# Fitting a nanobody to a carboxymuconolactone decarboxylase-like protein

How could one small binder cover a surface where greasy side chains lay among acids and bases? Burying hydrocarbon is usually favorable, but burying a charge strips away its water and calls for a partner in return. That was the problem posed by our target, a carboxymuconolactone decarboxylase-like domain-containing protein from an unclassified Oleiphilus.

Here was the target: MSEQNKNLHATEDRKDVIAKLQELSPDFVGMISEFALGKVFDRPVLDDKLKEVVAITALISLGTERLLGHLESALADGFSKDELAEIIMLASIYLGFPRAIDAMLMLHEVASVQSNTAGLQGEK

And here was the starting nanobody: QVQLVESGGGLVQAGGSLRLSCAASGFRFYGALLAWYRQAPGKEREWVAAITRVLGGTRYADSVKGRFTISRDNAKNTVYLQMNSLKPEDTAVYYCNVERGFLNIPIDEYWGQGTQVTVSA

Predicted starting complex, target first:
């Protein structure tokens, strides 16, 4: 069903990740669904673009591989490569260049994969 | 909880138009993907169009690009698929889909019940 929406780069099969988490602990997945999404991200005061900037900045700071998939999702949601690069540049003056360089390289990887396959689904 | 209800299907002659609606509720997070899929008899379900909540970006399958338009009415929390220049090969059950994610993990996925579109030659 969702195979047509599959991620077009080789970083991660999103359906496999959720299946593994559900197998290990449905309660943990429920905590994400009910609290992170339902009680925090659904709050109406900030617009969704601002929420995304906060999330990206925090993930840069942590140096987690989750940033790669998040940048990929942000591009798919309509952020431009240039906008994401500007976010990383701004974050660098507070978080430091090592984390920012890693984030830039992740962005380059994700943007290169999407550029190479951009015409397959008629996506813009 | 998210609820999705499709409507607007029916029988139309080739070259005609239909507008599908999908009324969604309980939906307020960023990164959510609203999409239309279709399934013709004896075929696998295929993606048709998508719209994001964050920036409202739209994407279309090549087979419908230029003929179909996905849109959203925020006041009614409803997603639309305007289908113009319909062809017999567009005949299918059309489904609305919502995927809610966190850190690019598809935490929740919801489907509507489907609405039949039949395009006669």
């Amino acid at each position: 069903m969702s195979e047509q929406n599959k991620n077009l780069h080789a970083t991660e099969d999103r359906k496999d990740v959720i299946a593994k988490l559900q197998e290990l602990s449905p309660d943990f997945v429920g905590m994400i669904s009910e609290f992170a999404l339902g009680k925090v991200f659904d709050r109406p005061v900030l617009d969704d673009k601002l929420k995304e900037v906060v999330a990206i900045t925090a993930l840069i700071s942590l140096g987690t591989e989750r940033l790669l998939g998040h940048l990929e999702s942000a591009l798919a949601d309509g952020f431009s490569k240039d906008e994401l690069a500007e976010i990383i540049m701004l974050a660098s003056i507070y978080l430091g260049f090592p984390r920012a360089i890693d984030a830039m390289l992740m962005l380059h990887e994700v943007a290169s994969v999407q550029s190479n396959t951009a015409g397959l689904q008629g996506e813009k | 909880q998210v609820q999705l209800v499709e409507s607007g299907g029916g029988l139309v002659q080739a070259g005609g138009s239909l507008r599908l609606s999908c009324a969604a509720s309980g939906f307020r997070f960023y990164g959510a993907l609203l999409a239309w899929y279709r399934q013709a008899p004896g075929k696998e379900r295929e993606w048709v169009a998508a719209i994001t909540r964050v920036l409202g970006g739209t994407r279309y399958a090549d087979s419908v690009k230029g003929r179909f338009t996905i849109s959203r009415d925020n006041a009614k929390n409803t997603v639309y698929l305007q289908m113009n220049s319909l062809k017999p090969e567009d005949t299918a059950v059309y489904y609305c889909n919502v995927e809610r994610g966190f850190l690019n993990i598809p935490i929740d996925e919801y489907w509507g019940q489907g609405t039949q579109v039949t395009v006669s030659a």

Every structure and outcome that follows reflected how a predictive model saw the interface, and none was measured at the bench. Each variant was compared with the parent sequence, meaning the best design up to that point. All changes were in the binder, and numbering was sequential along each chain, with no antibody scheme.

## 1. V54K/D108R/E109Q

V54K/D108R/E109Q was predicted to be deleterious. In the parent sequence, V54 of CDR2 lay against target D48, K49 and F79. In CDR3, D108 hydrogen-bonded to target S33, and E109 grazed target S2. The variant could not be placed reliably, so the cause remained open.

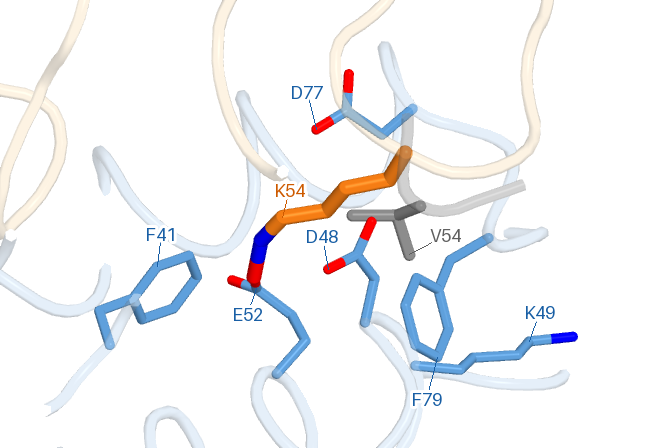
V54K near target D48, K49 and F79, with the old side chain gray, the new one orange and target residues blue. Only one of the repeated predictions is pictured each time, with dashes for its possible hydrogen bonds; the text follows the consensus of the predictions, so the two can differ.

## 2. Y30D/L33I/G57V

With Y30D/L33I/G57V, the nanobody was expected to be a stronger binder, and it became the parent sequence. In CDR1, D30 gave up the tyrosine's packing against target F41 and E52, while I33 reached target K124. In CDR2, V57 met target D77, where glycine had made no lasting contact. The binder shifted, and its T52 and the backbones of V54 and L55 gained hydrogen bonds to that aspartate, plausibly outweighing the lost ring.

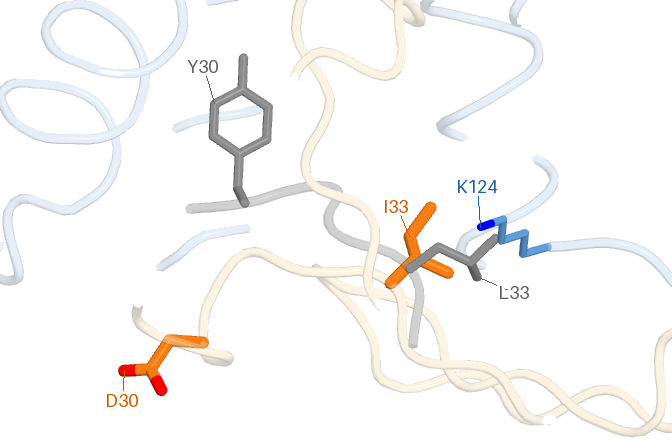
Y30D and L33I with target K124, the old binder overlaid on the new pose.

## 3. V54H/R100H/P106E

V54H/R100H/P106E was predicted to be strongly deleterious. Besides V54's contacts around target D77, it put at risk the salt bridge from CDR3's R100 to target D42, and P106's packing against target R14 and I18. No dependable structure emerged to separate these effects.

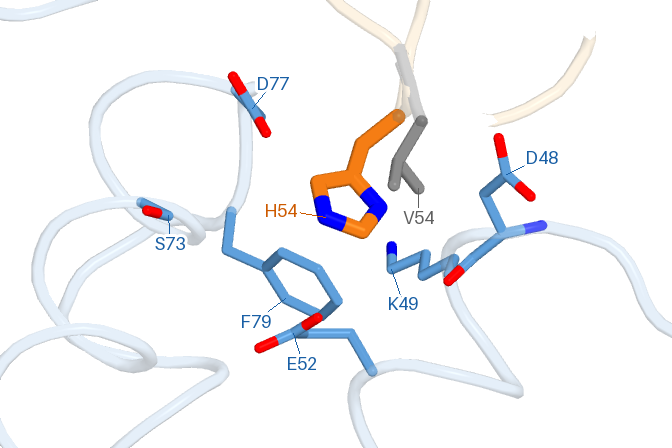
V54H among target D48, K49, D77 and F79.

## 4. R53N/L55E/I105W

The R53N/L55E/I105W variant was expected to be a much weaker binder. Binder R53 had paired with target E52, L55 had covered target D77, G78 and F79, and I105 had nestled against target V17, I18 and L21. Charge repulsion at 55 or crowding at 105 was conceivable, but the new arrangement was too uncertain to tell.

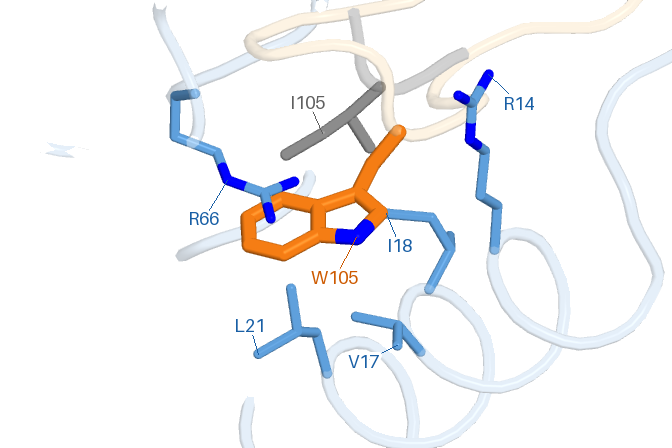
I105W beside target V17, I18 and L21.

## 5. F102W/N104T/D108T

F102W/N104T/D108T, all in CDR3, was predicted to be deleterious. W102 kept phenylalanine's partners, target I32, A36 and L37. T104 exchanged side-chain hydrogen bonds to target R14 and the G69 backbone for bonding to target R66, and T108 lost the bond to target S33. The binder shifted and gained packing elsewhere, apparently too little to compensate.

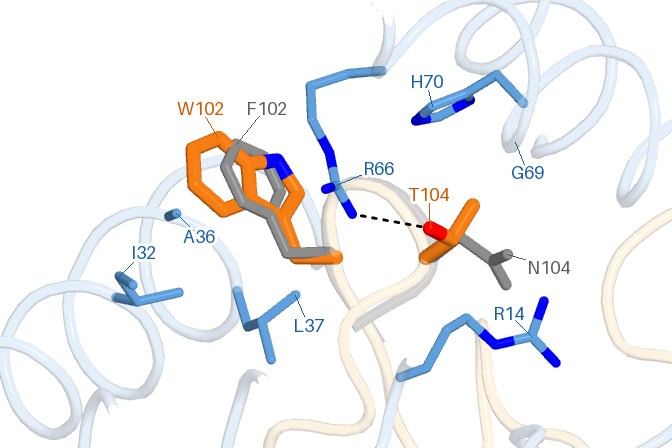
N104T and F102W with target R14, I32, A36, L37, R66 and G69.

## 6. L55E/E99M

L55E/E99M was expected to give a weaker binder. E55 lost leucine's hold on target D77, G78 and F79, perhaps because the neighboring carboxylates repelled each other. In CDR3, uncharged M99 could not replace glutamate's salt bridges to target R14 and K124. As the pose moved, binder R53 paired with target D77, but T52 and V54 lost hydrogen bonds to it.

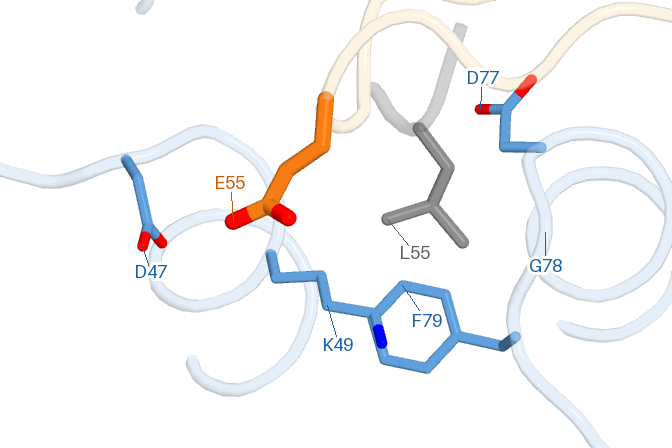
L55E near target D77, G78 and F79.

## 7. I105V/P106G/D108E

I105V/P106G/D108E was predicted to be deleterious. V105 no longer reached target L21, and G106 only brushed target R14 and I18, although E108 kept the bond to target S33. Binder N104 also lost its backbone hydrogen bond to target R14. Trading rigid proline for flexible glycine may have loosened the loop.

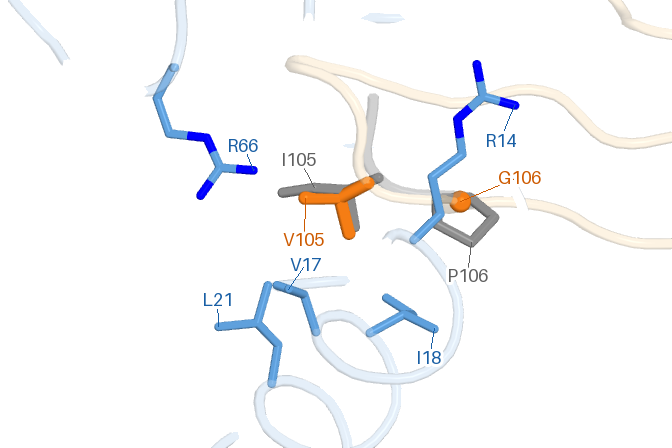
I105V and P106G beside target R14, V17, I18 and L21.

## 8. L55N/N104E

L55N/N104E was predicted to be beneficial and was carried forward. N55 gave up leucine's packing but added a hydrogen bond to the backbone of target D77. E104 kept the backbone bond to target R14, while its side chain now bonded to target S73 and to H70, including that residue's backbone. A longer, charged acceptor seemed to suit these donors, though either change could have driven the gain.

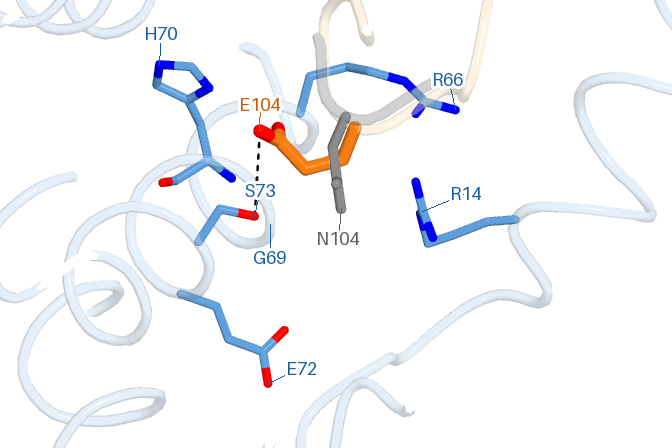
N104E among target R14, G69, H70 and S73.

## 9. R53M/L103I/E104I

A much weaker binder was expected from R53M/L103I/E104I. Methionine could not reproduce R53's salt bridge to target E52, nor isoleucine E104's bonds to target H70 and S73. L103 had rested against target L59 and R66. The prediction settled on no clear arrangement, leaving the new contacts unknown.

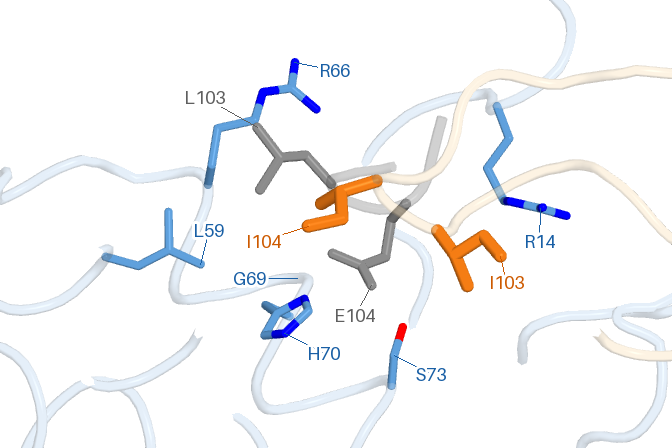
E104I and L103I, overlaid on the earlier pose, near target L59, R66, H70 and S73.

## 10. G101L/P106L/I107L

G101L/P106L/I107L was predicted to be highly deleterious. G101 had skimmed target L37, P106 had sat against target R14 and I18, and I107 against target I32, S33 and L37. The leucines were hydrophobic but may have distorted CDR3, a guess that no trustworthy structure was available to support.

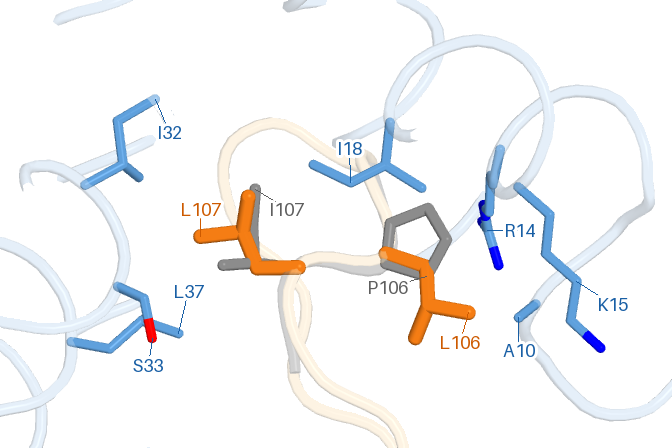
I107L and P106L with target R14, I18, I32, S33 and L37.

## 11. V57Q/G101A/E104L

V57Q/G101A/E104L was expected to be a far weaker binder. L104 still touched target G69 and H70, but the hydrogen bonds to H70 and S73 vanished. Q57 lay against target G78 instead of D77, and binder T52, V54 and N55 lost bonds to that aspartate. A101 made only glancing contact. Disrupting both polar sites was the likely cost.

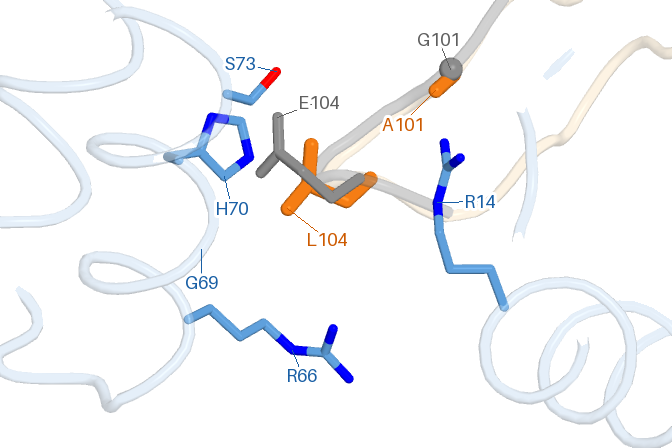
E104L and G101A near target R14, G69, H70 and S73.

## 12. R100Y/L103E/I107L

R100Y/L103E/I107L was predicted to be severely deleterious. It removed the arginine that had paired with target D42, put a charge where leucine had met target L59, and reshaped the side chain facing target I32 and L37. Any of these could have mattered, and the binder's placement was unresolved.

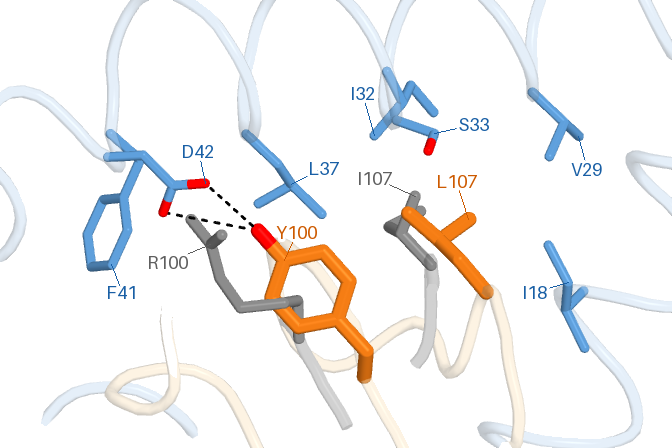
I107L and R100Y beside target I32, S33, L37 and D42.

## 13. N55Y/L103I/E104W

N55Y/L103I/E104W was expected to yield a weaker binder. Y55 gained packing and hydrogen bonds to target K49 and E83, while I103 stayed against target L59 and R66 but lost the backbone bond to R66. W104 spread over target A10, R14, G69 and H70 with none of glutamate's hydrogen bonds. The added surface apparently did not replace that polar fit.

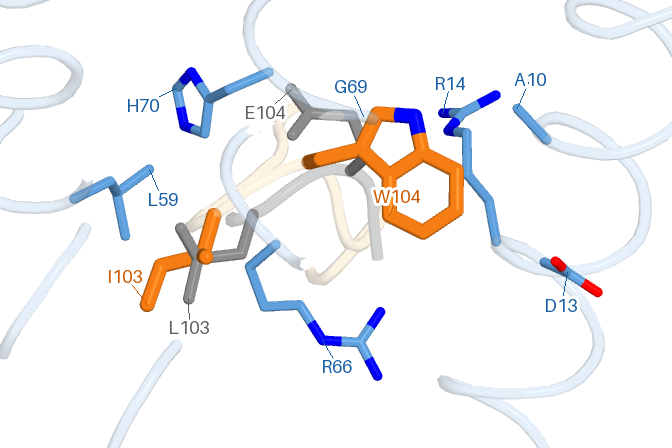
E104W and L103I among target A10, R14, L59, R66 and H70.

## 14. R28G/D30Y/R53S

R28G/D30Y/R53S was predicted to be beneficial, giving a new parent sequence. In CDR1, G28 bonded through its backbone to target D42, where arginine had found no stable partner. D30 had only grazed target D48, whereas the restored tyrosine lay against target F41, D48 and K51 and hydrogen-bonded to E52. The pose shifted, and S53 gave up the salt bridge to target E52. This suggested that variant 2 had gained despite losing its tyrosine.

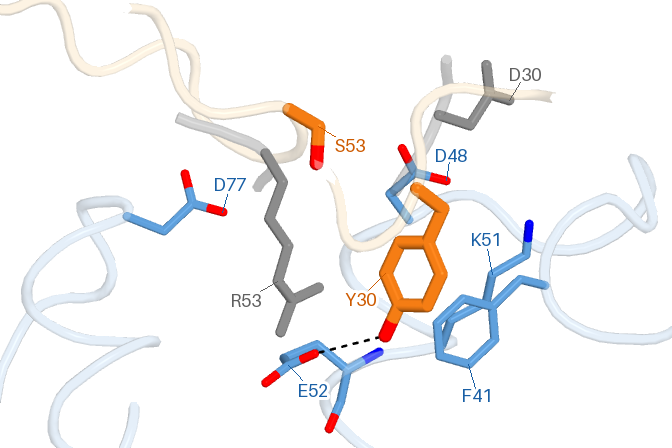
D30Y and R53S near target F41, D48, K51 and E52, the old binder overlaid on the new pose.

## 15. V54L/P106S/D108Y

The V54L/P106S/D108Y variant was expected to be a much weaker binder. With the larger L54 in place, binder positions 54 and 55 lost their backbone bonds to target D77. S106 touched target K15 instead of A10, R14 and I18, and Y108 leaned on target S33 without aspartate's hydrogen bond. The damage was plausibly shared.

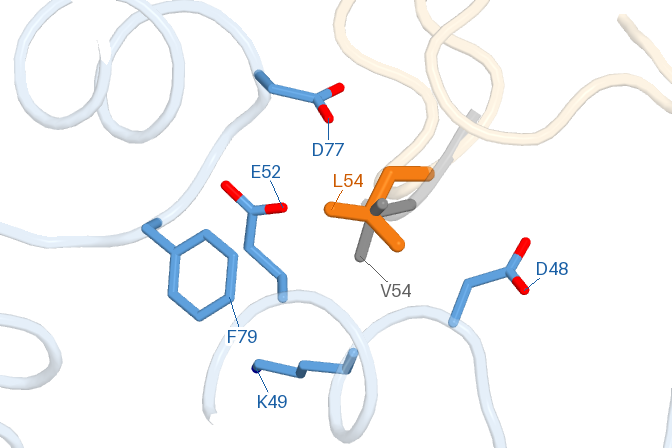
V54L among target D48, K49, E52, D77 and F79.

## 16. I33H/I105A/D108I

I33H/I105A/D108I was predicted to be strongly deleterious. H33 lost the packing against target L8 and H9, and I108 could not bond to target S33. A105 left target V17, I18 and L21, probably being too short for that greasy patch. Neighboring binder E104 also lost part of its hold.

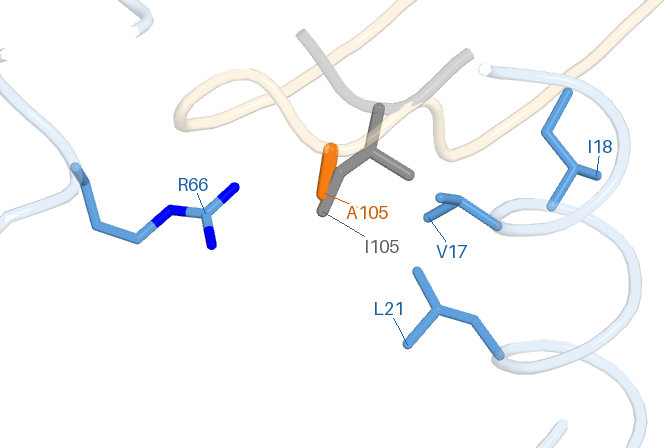
I105A near target V17, I18, L21 and R66.

## 17. G31T/F102Y

G31T/F102Y was predicted to be neutral, so the parent sequence stayed. T31 in CDR1 made fuller contact with target F41 than glycine had, while binder E104 lost packing against target R14. Y102 met target I32, A36 and F41 just as phenylalanine had, its hydroxyl seemingly adding little.

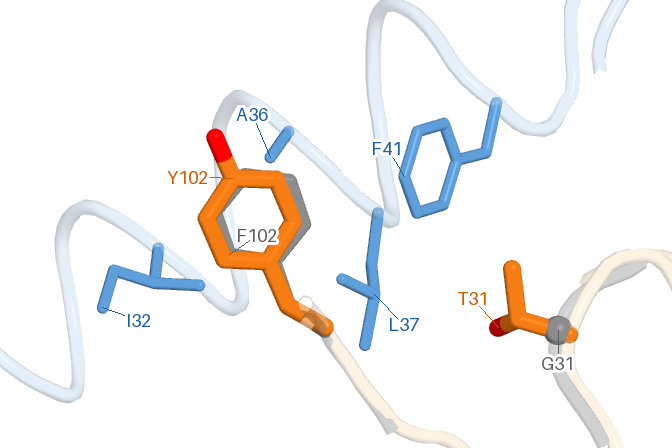
F102Y and G31T beside target I32, A36 and F41.

## 18. L34I/G101S/I105L

L34I/G101S/I105L was expected to be a stronger binder and was kept. Position 34 in CDR1 still made no lasting contact, and S101, like glycine, only skimmed target L37 and F41. L105 lay against target R14 and V17, giving up I18 and L21, while binder framework W47 gained target N7. These contacts did not clearly explain the improvement.

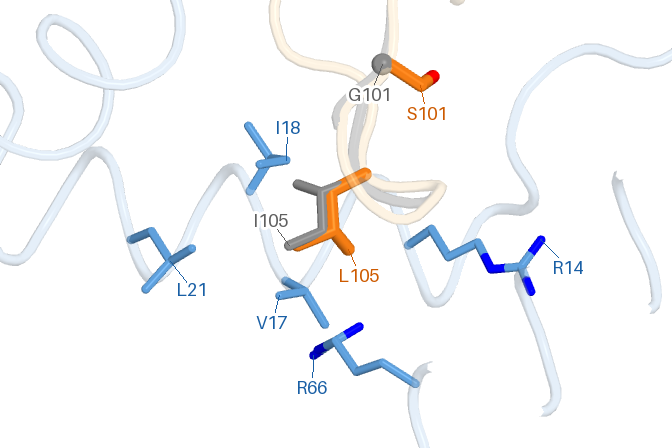
I105L and G101S with target R14, V17, I18 and L21.

## What the predictions favored

Variant 18 was the best overall and was expected to be a far stronger binder than the starting nanobody. It carried R28G/L33I/L34I/R53S/L55N/G57V/G101S/N104E/I105L.

Its sequence was: QVQLVESGGGLVQAGGSLRLSCAASGFGFYGAIIAWYRQAPGKEREWVAAITSVNGVTRYADSVKGRFTISRDNAKNTVYLQMNSLKPEDTAVYYCNVERSFLELPIDEYWGQGTQVTVSA

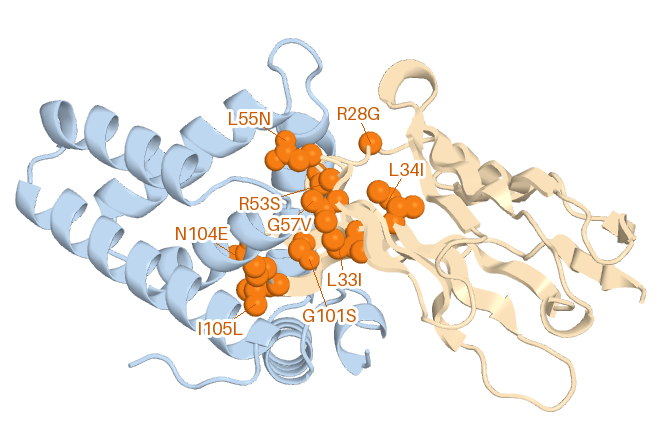
The final complex, with the target pale blue, the binder pale orange and side chains differing from the start as orange spheres.

So what did this target want? Because changes always came in groups, each preference was an inference. The predictions favored a CDR2 that surrounded target D77 with hydrogen bonds and compact side chains, through T52, V54, N55 and V57. In CDR1, they favored I33 against target L8 and H9, and a tyrosine at 30 reaching target F41 and E52.

In CDR3, they favored an aromatic ring at 102, leucine at 103, leucine or isoleucine at 105, proline at 106 and isoleucine at 107. Among these sat matched polar groups: binder R100 for target D42, E104 for target H70 and S73, and D108 for target S33. The things to avoid, on these predictions, were a larger residue at 54, an acid at 55, a hydrophobe at 104, a tiny or very bulky side chain at 105, and the loss of proline at 106.